The target was an OmpH family outer membrane protein from Spirochaetota. Its site was a largely helical, nonpolar surface bordered by polar and basic side chains.

Target sequence: MKKITAALIFLVSAAFFAGAEQLTRVGVIDLSAIVSSYFKESQAWREVDDMSQQFEAEKQSILNEIDQLEYRKIDARNRGNDNEALRLDNEIFNRKNYLQEFTRIKSSQISKKKDSLLESPTFLAELLTEIQYIAETKGFSLILRSKDPDLLWWNQEVDVTNDVLKRLREKSGKR

Starting 73-residue minibinder: MNYSEANAKVQELQYRYLKVAVEATFKKEFGDLTEEEEEEVKKEEDYLADEILQAKIEKQRLKEEEEEEEEEE

Folding the sequences together gives this model.
């Protein structure tokens, strides 16, 4: 009776531990690194970046024009030329209104272009496929984000970030 | 529900989780994500993470049932 009971307890315990070990093979991935590297290397992002740089350059140019007009208005008043000061004041008002509308429109256009980068399901589907492929090839049951604050430690060998990114680059044709 | 259907459910939930996580990550890297939006994203991620875990447990249970039926036959 006691020997049979002990054997049953041992067999059940061994089965429990074996199952738990298979469930604990966990990988980690850095989504920020994947998103940053993938999109910063894309032609579509270079177009967004060019739009943003052109917007900032034109915005700064308009600000500089306003500053010069303000300076000329002050100079005209110091010379007693009230008609020129009034003309410059109207021009400053018009340029400030233009700047406000230009900023609103360009910011919206840039935002819409950025959003369009994520509208294609192709990247998300490919990313999920490559995560699954790497996890299956390396025998992971679960993959977590490496920047999760609850994740305190992981071995470099379970970090699949570079493997996934390499495969995404190979399939995208944007190499 | 069978194993194939459970597997499809896991894949659907993983896609939804990945979509939420990638969109939030993109906004953090290339745009703006307010603290309120970040909290909403975290809540959605936590919900989907729990749903994925439950779906994977059910998928594994169904796999074991199918293996037992094959051994009996």

The binder's first helix lay across target residues including Leu31, Val35, Phe39, Trp45, Leu118, Leu124 and Leu128, while its second helix formed a salt bridge to target Arg145. All structures and effects on binding were computed predictions, not measurements.

## Candidate 1: K19S+A21E

In the binder's first helix, Lys19 rested against target Leu124, and Ala21 grazed target Leu31 and Arg145. According to the prediction, K19S+A21E made the binder worse at holding the target. The variant could not be placed reliably, so no contacts were available to explain the loss or separate the mutations. The starting design remained the running best.

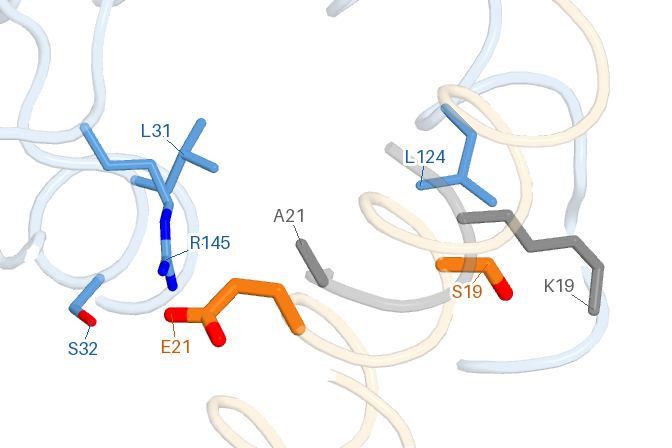
K19S+A21E is shown near target Leu31, Ser32, Leu124 and Arg145, with old side chains in gray, new ones in orange and target residues in blue. Here and below, any dashes link polar atoms that lie close in one sampled model; the text follows the consensus of the predictions, so the two can differ.

## Candidate 2: K42D+E64V

Neither Lys42 nor Glu64, in the binder's second helix, touched the target consistently. As a variant of the running best, K42D+E64V was a stronger predicted binder, and both mutations were kept. Asp42 formed a salt bridge with target Lys147, while Val64 made no lasting contact. Removing a positive charge near that lysine may have helped, although neither mutation was tested alone.

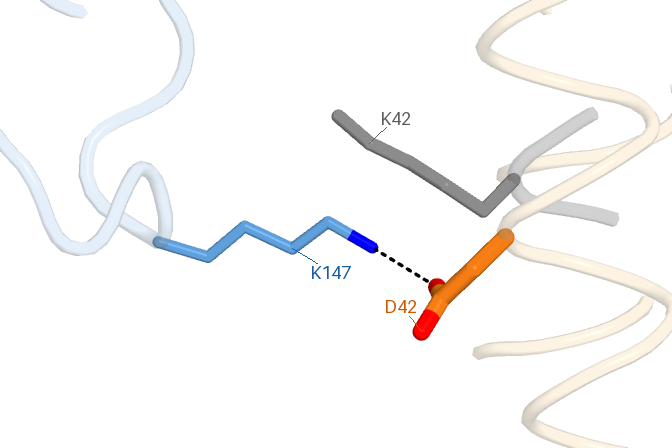
K42D is shown with target Lys147.

## Candidate 3: Q14R+E29L+F30L

In the first helix, binder Gln14 touched target Leu128 and hydrogen-bonded to Gln132. Binder Glu29 hydrogen-bonded to target Ser36, paired with Lys40 and touched Trp45, while binder Phe30 contacted target Trp45, Val48 and Lys114. The Q14R+E29L+F30L variant showed essentially unchanged predicted binding and was not adopted. Arg14 retained only Leu128, Leu29 lay against Ser36 and Trp45, and Leu30 lost Val48. Opposing effects could have been hidden in the combination.

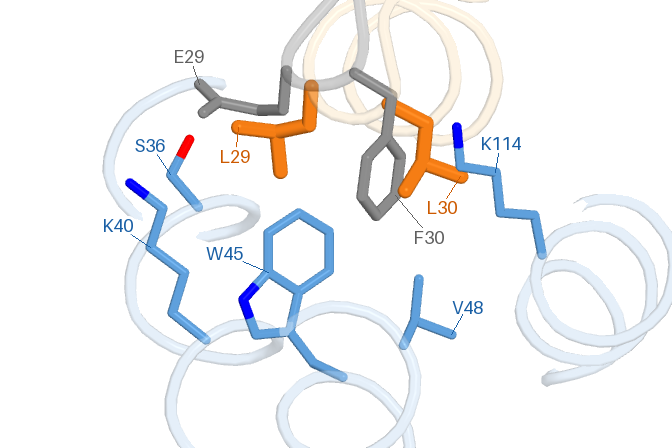
E29L and F30L are shown with target Ser36, Lys40, Trp45, Val48 and Lys114.

## Candidate 4: E29L

This mutation replaced only binder Glu29, the partner of target Ser36, Lys40 and Trp45. Modelled binding improved after E29L, which was carried forward. Leucine gave up the hydrogen bond and salt bridge but packed against Ser36 and Trp45. A nonpolar side chain probably suited the tryptophan's surroundings better than a carboxylate, which is costly to strip of water. By comparison, Q14R, F30L or both had apparently cancelled this benefit in candidate 3.

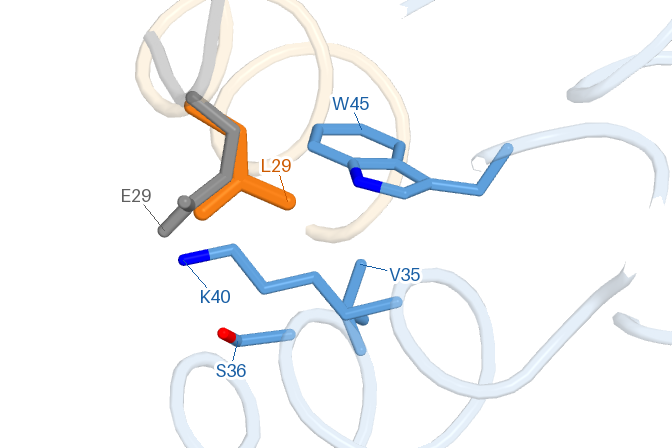
E29L is shown with target Val35, Ser36, Lys40 and Trp45.

## Candidate 5: F30V

Binder Phe30 sat at the end of the first helix against target Trp45, Val48 and Lys114. Checked in silico, F30V looked like a downgrade and was discarded. Valine kept Trp45 and Lys114, with a backbone hydrogen bond to the latter, but lost Val48. Binder Leu18 also lost target Ile131. The smaller side chain probably could not fill the space left by the ring.

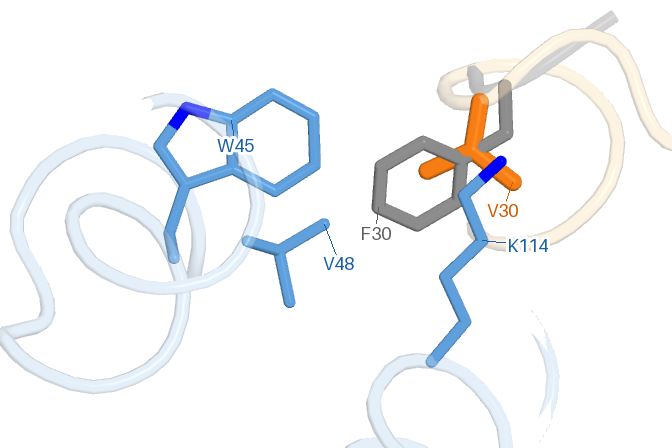
F30V is shown with target Trp45, Val48 and Lys114.

## Candidate 6: E45Q

Glu45, in the binder's second helix, formed salt bridges with target Arg145 and Lys147. The E45Q variant was predicted to bind far less tightly than the running best and was rejected. Glutamine made only a hydrogen bond to Arg145, and the links from binder Gln14 to target Gln132 and binder Asp42 to target Lys147 disappeared. Because glutamine is nearly the same size as glutamate, the lost charge was the likely cause.

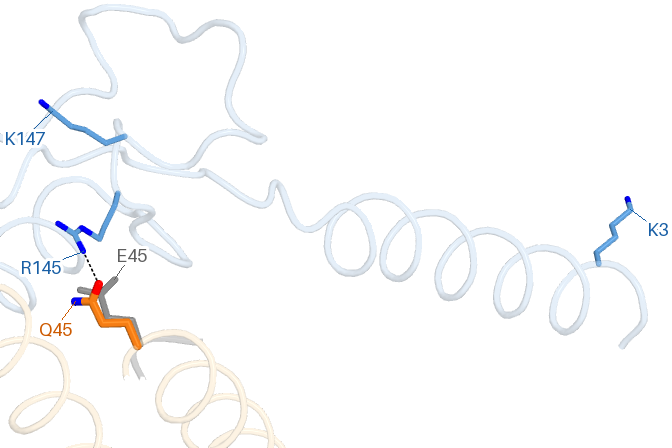
E45Q is shown with target Lys3, Arg145 and Lys147.

## Candidate 7: T25I

Binder Thr25, in the first helix, lay against target Ser32 and Val35. According to the prediction, T25I made the binder better at holding the target, and it joined the running best. Isoleucine kept both contacts and also reached target Leu31. It preserved threonine's branched shape while replacing the hydroxyl with hydrocarbon, which plausibly fitted this mostly nonpolar patch better.

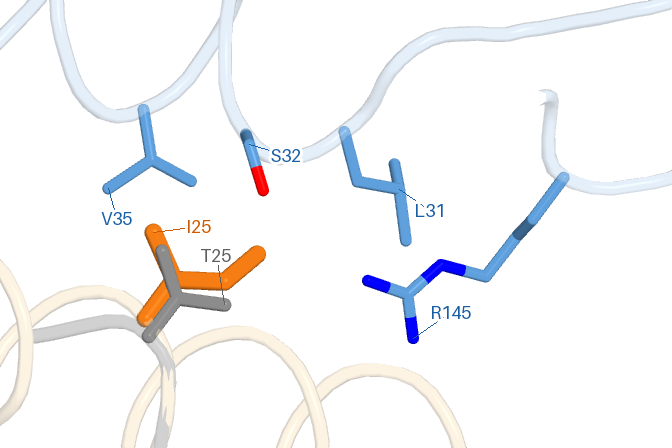
T25I is shown with target Leu31, Ser32, Val35 and Arg145.

## Candidate 8: Y15L+F26L+K56M

In the first helix, binder Tyr15 touched target Leu124, and binder Phe26 touched target Phe39, Leu117 and Leu118. In the second, binder Lys56 met target Phe10. Y15L+F26L+K56M was computed to be a stronger binder and became the running best. Leu15 added target Leu128, Leu26 exchanged Leu117 for target Val35, and Met56 had no persistent partner. Binder Leu18 lost target Ile131. The leucines may have fitted the nonpolar surface more closely, but no single mutation could be credited.

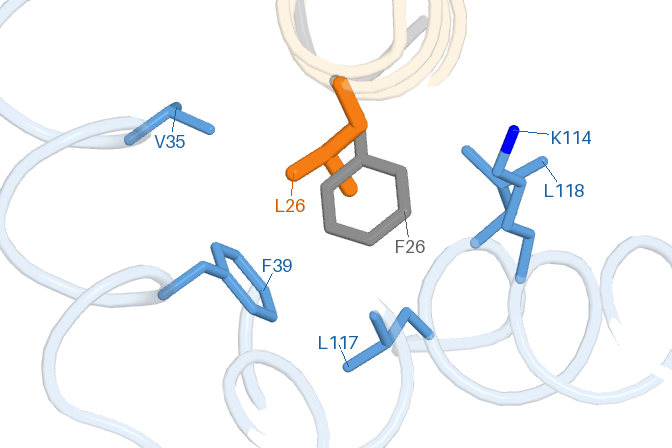
F26L is shown with target Val35, Phe39, Lys114, Leu117 and Leu118.

## Candidate 9: E45W

Binder Glu45, still paired with target Arg145 and Lys147, was replaced by a large aromatic residue. The E45W variant showed poorer predicted binding and was set aside. Tryptophan lay against Arg145 but formed neither salt bridge, and binder Asp42 lost its own bridge to Lys147. As with glutamine, a neutral contact apparently could not substitute for charge pairing.

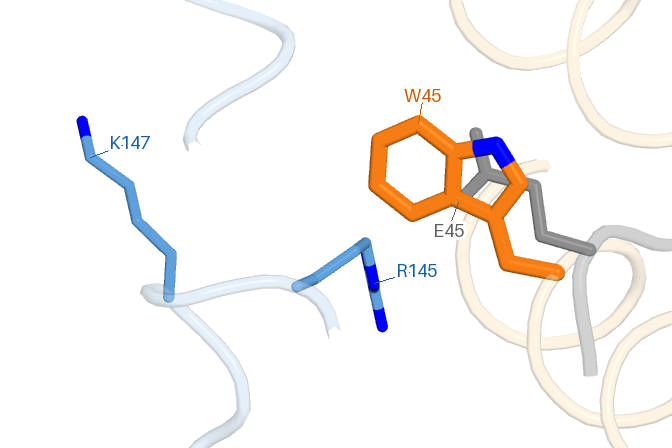
E45W is shown with target Arg145 and Lys147.

## Candidate 10: Q14R+V22M+L29V

Along the first helix, binder Gln14 contacted target Leu128 and Gln132, binder Val22 sat among target Val35, Phe123 and Leu124, and binder Leu29 touched target Ser36, Lys40 and Trp45. Modelled binding was greatly reduced after Q14R+V22M+L29V, so the running best stood.

Arg14 lost the hydrogen bond to Gln132, and Val29 retained only Trp45. Met22 additionally reached target Leu31, Leu118 and Leu127. Binder Gln11 gained a hydrogen bond to Gln132, and binder Leu26 gained target Trp45 and Leu117. Broader contact therefore did not ensure a better prediction. Crowding by methionine or the losses at positions 14 and 29 could have been responsible.

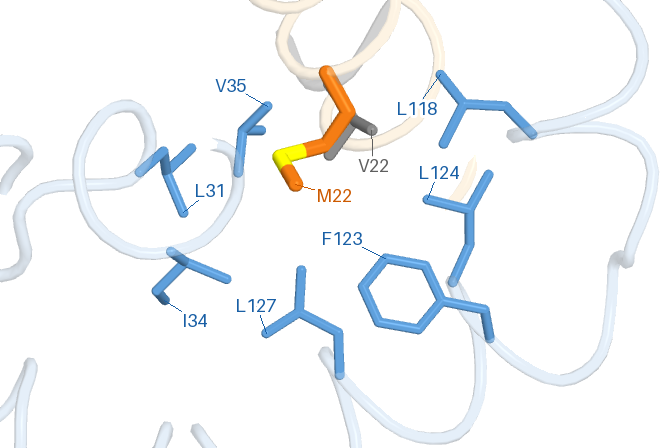
V22M is shown with target Leu31, Val35, Leu118, Phe123, Leu124 and Leu127.

## Candidate 11: D42Y

Binder Asp42 formed a salt bridge from the second helix to target Lys147. In silico, D42Y appeared to make little difference, and aspartate was retained. Tyrosine only brushed target Pro149, and binder Glu45 also lost its bridge to Lys147. This suggested that pairing with Lys147 was dispensable and that Arg145 was the more important partner of Glu45.

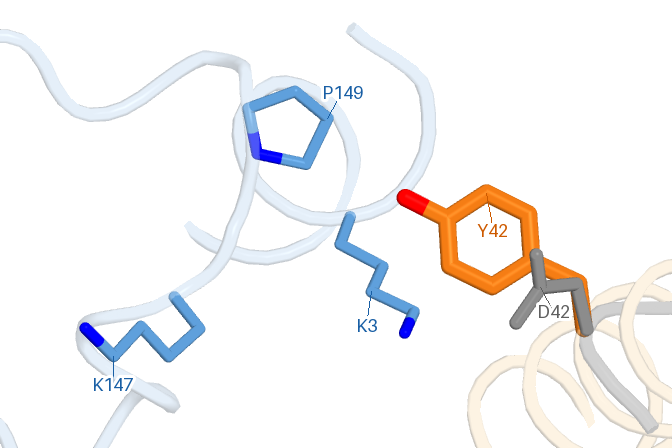
D42Y is shown with target Lys3, Lys147 and Pro149.

## Candidate 12: L18A+V22D

In the first helix, binder Leu18 contacted target Leu31, Leu127 and Leu128, and binder Val22 contacted target Val35, Phe123 and Leu124. The L18A+V22D variant was expected to bind far less tightly than the running best and was dropped. No dependable bound arrangement emerged. Shortening the leucine and placing a charge against nonpolar residues could each have disrupted the centre of the interface.

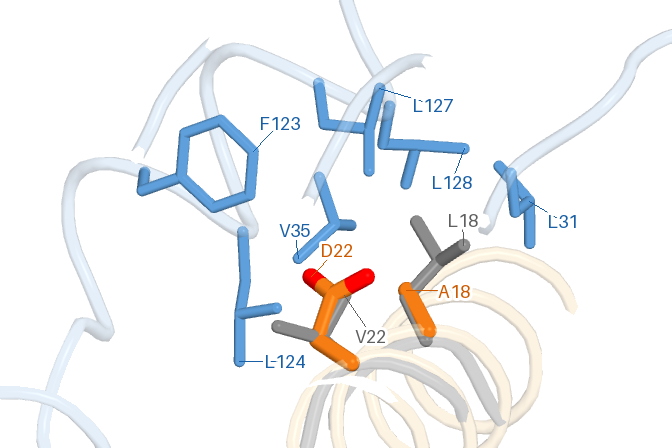
L18A+V22D is laid onto the earlier design's pose, beside target Leu31, Val35, Phe123, Leu124, Leu127 and Leu128.

## Candidate 13: V22I+L53Y

Binder Val22 nestled against target Val35, Phe123 and Leu124, whereas binder Leu53, in the second helix, only skimmed target Lys3 and Ala7. According to the prediction, V22I+L53Y made the binder worse at holding the target, and neither mutation was kept. Ile22 lost Phe123, Tyr53 made no sustained contact, and binder Gln14 lost its hydrogen bond to target Gln132. Extra bulk at position 22 may have shifted the helix, though an effect of L53Y could not be excluded.

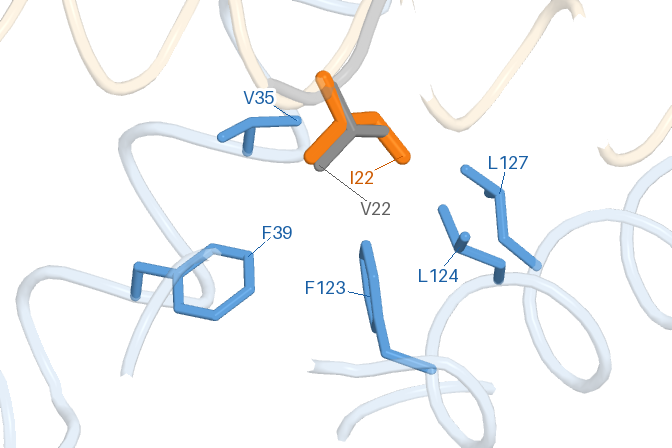
V22I is shown with target Val35, Phe39, Phe123, Leu124 and Leu127.

## Candidate 14: F30N

In the running best, binder Phe30 contacted target Trp45, Val48, Lys114 and Leu117. The F30N variant was a weaker predicted binder and was not retained. Asparagine kept only Trp45 and Lys114, and neighbouring binder Leu29 lost Trp45. Since nonpolar valine had also fared worse here, the ring's size and reach probably mattered, beyond hydrophobicity alone.

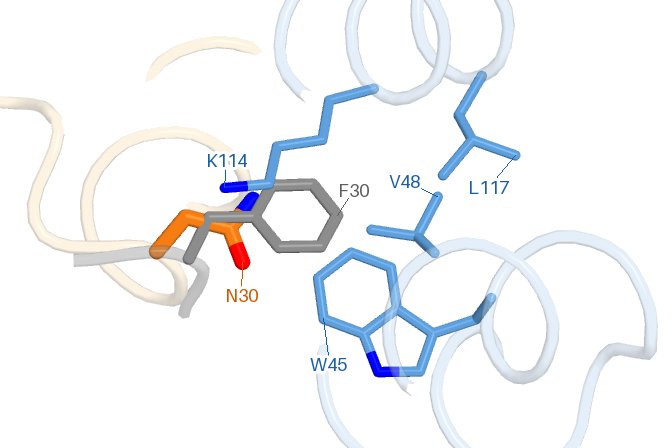
F30N is shown with target Trp45, Val48, Lys114 and Leu117.

## Candidate 15: D50L

Asp50, in the binder's second helix, had no regular partner on the target. The D50L variant showed about the same predicted binding, leaving the running best in place. Leucine likewise made no stable contact, which probably explained why exchanging a charge for hydrocarbon mattered so little.

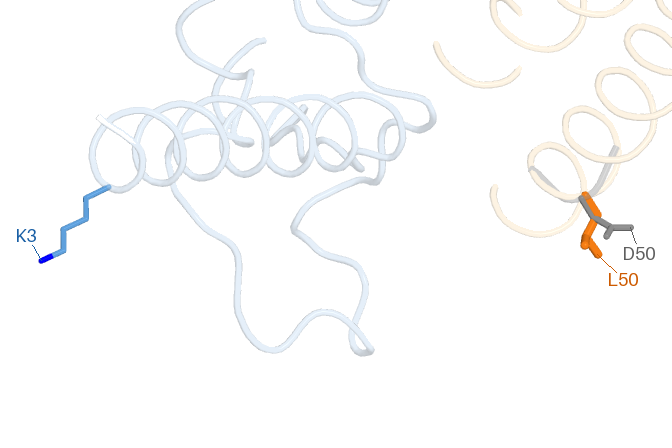
D50L is shown with target Lys3.

## Final design and site preferences

The overall best was candidate 8, which carried Y15L+T25I+F26L+E29L+K42D+K56M+E64V. It was predicted to bind far better than the starting design, with a confidently modelled interface.

Final sequence: MNYSEANAKVQELQLRYLKVAVEAILKKLFGDLTEEEEEEVDKEEDYLADEILQAMIEKQRLKVEEEEEEEEE

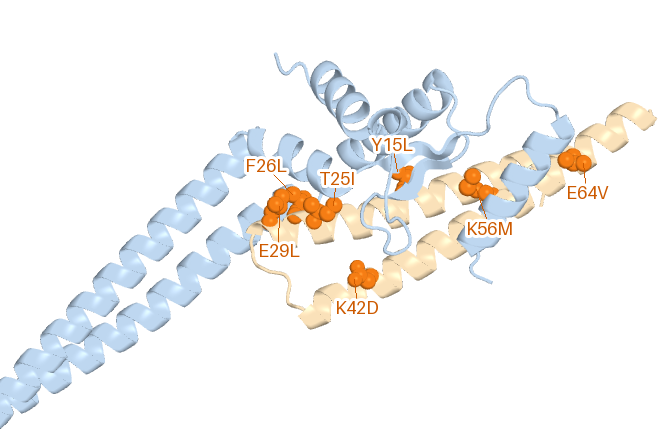
The final complex is shown with the target in pale blue, the binder in pale orange and side chains that differ from the start as orange spheres.

The predictions favored a continuous nonpolar face on the binder's first helix. Binder Leu15, Leu18 and a compact Val22 covered the target patch around Phe123, Leu124, Leu127 and Leu128, while binder Ile25 and Leu26 covered target Leu31, Val35, Phe39 and Leu118. Binder Leu29 and a large aromatic Phe30 met target Trp45. Single mutations supported the choices at positions 25, 29 and 30, whereas the others rested on combinations.

Among polar contacts, the predictions favored a negative charge at binder position 45, facing target Arg145, and possibly binder Gln14 bonded to target Gln132. Binder positions 42 and 50 tolerated uncharged replacements. The predictions argued against neutralizing Glu45 or shrinking Phe30 and, less certainly, against trimming Leu18, adding bulk or charge at Val22, or combining K19S with A21E.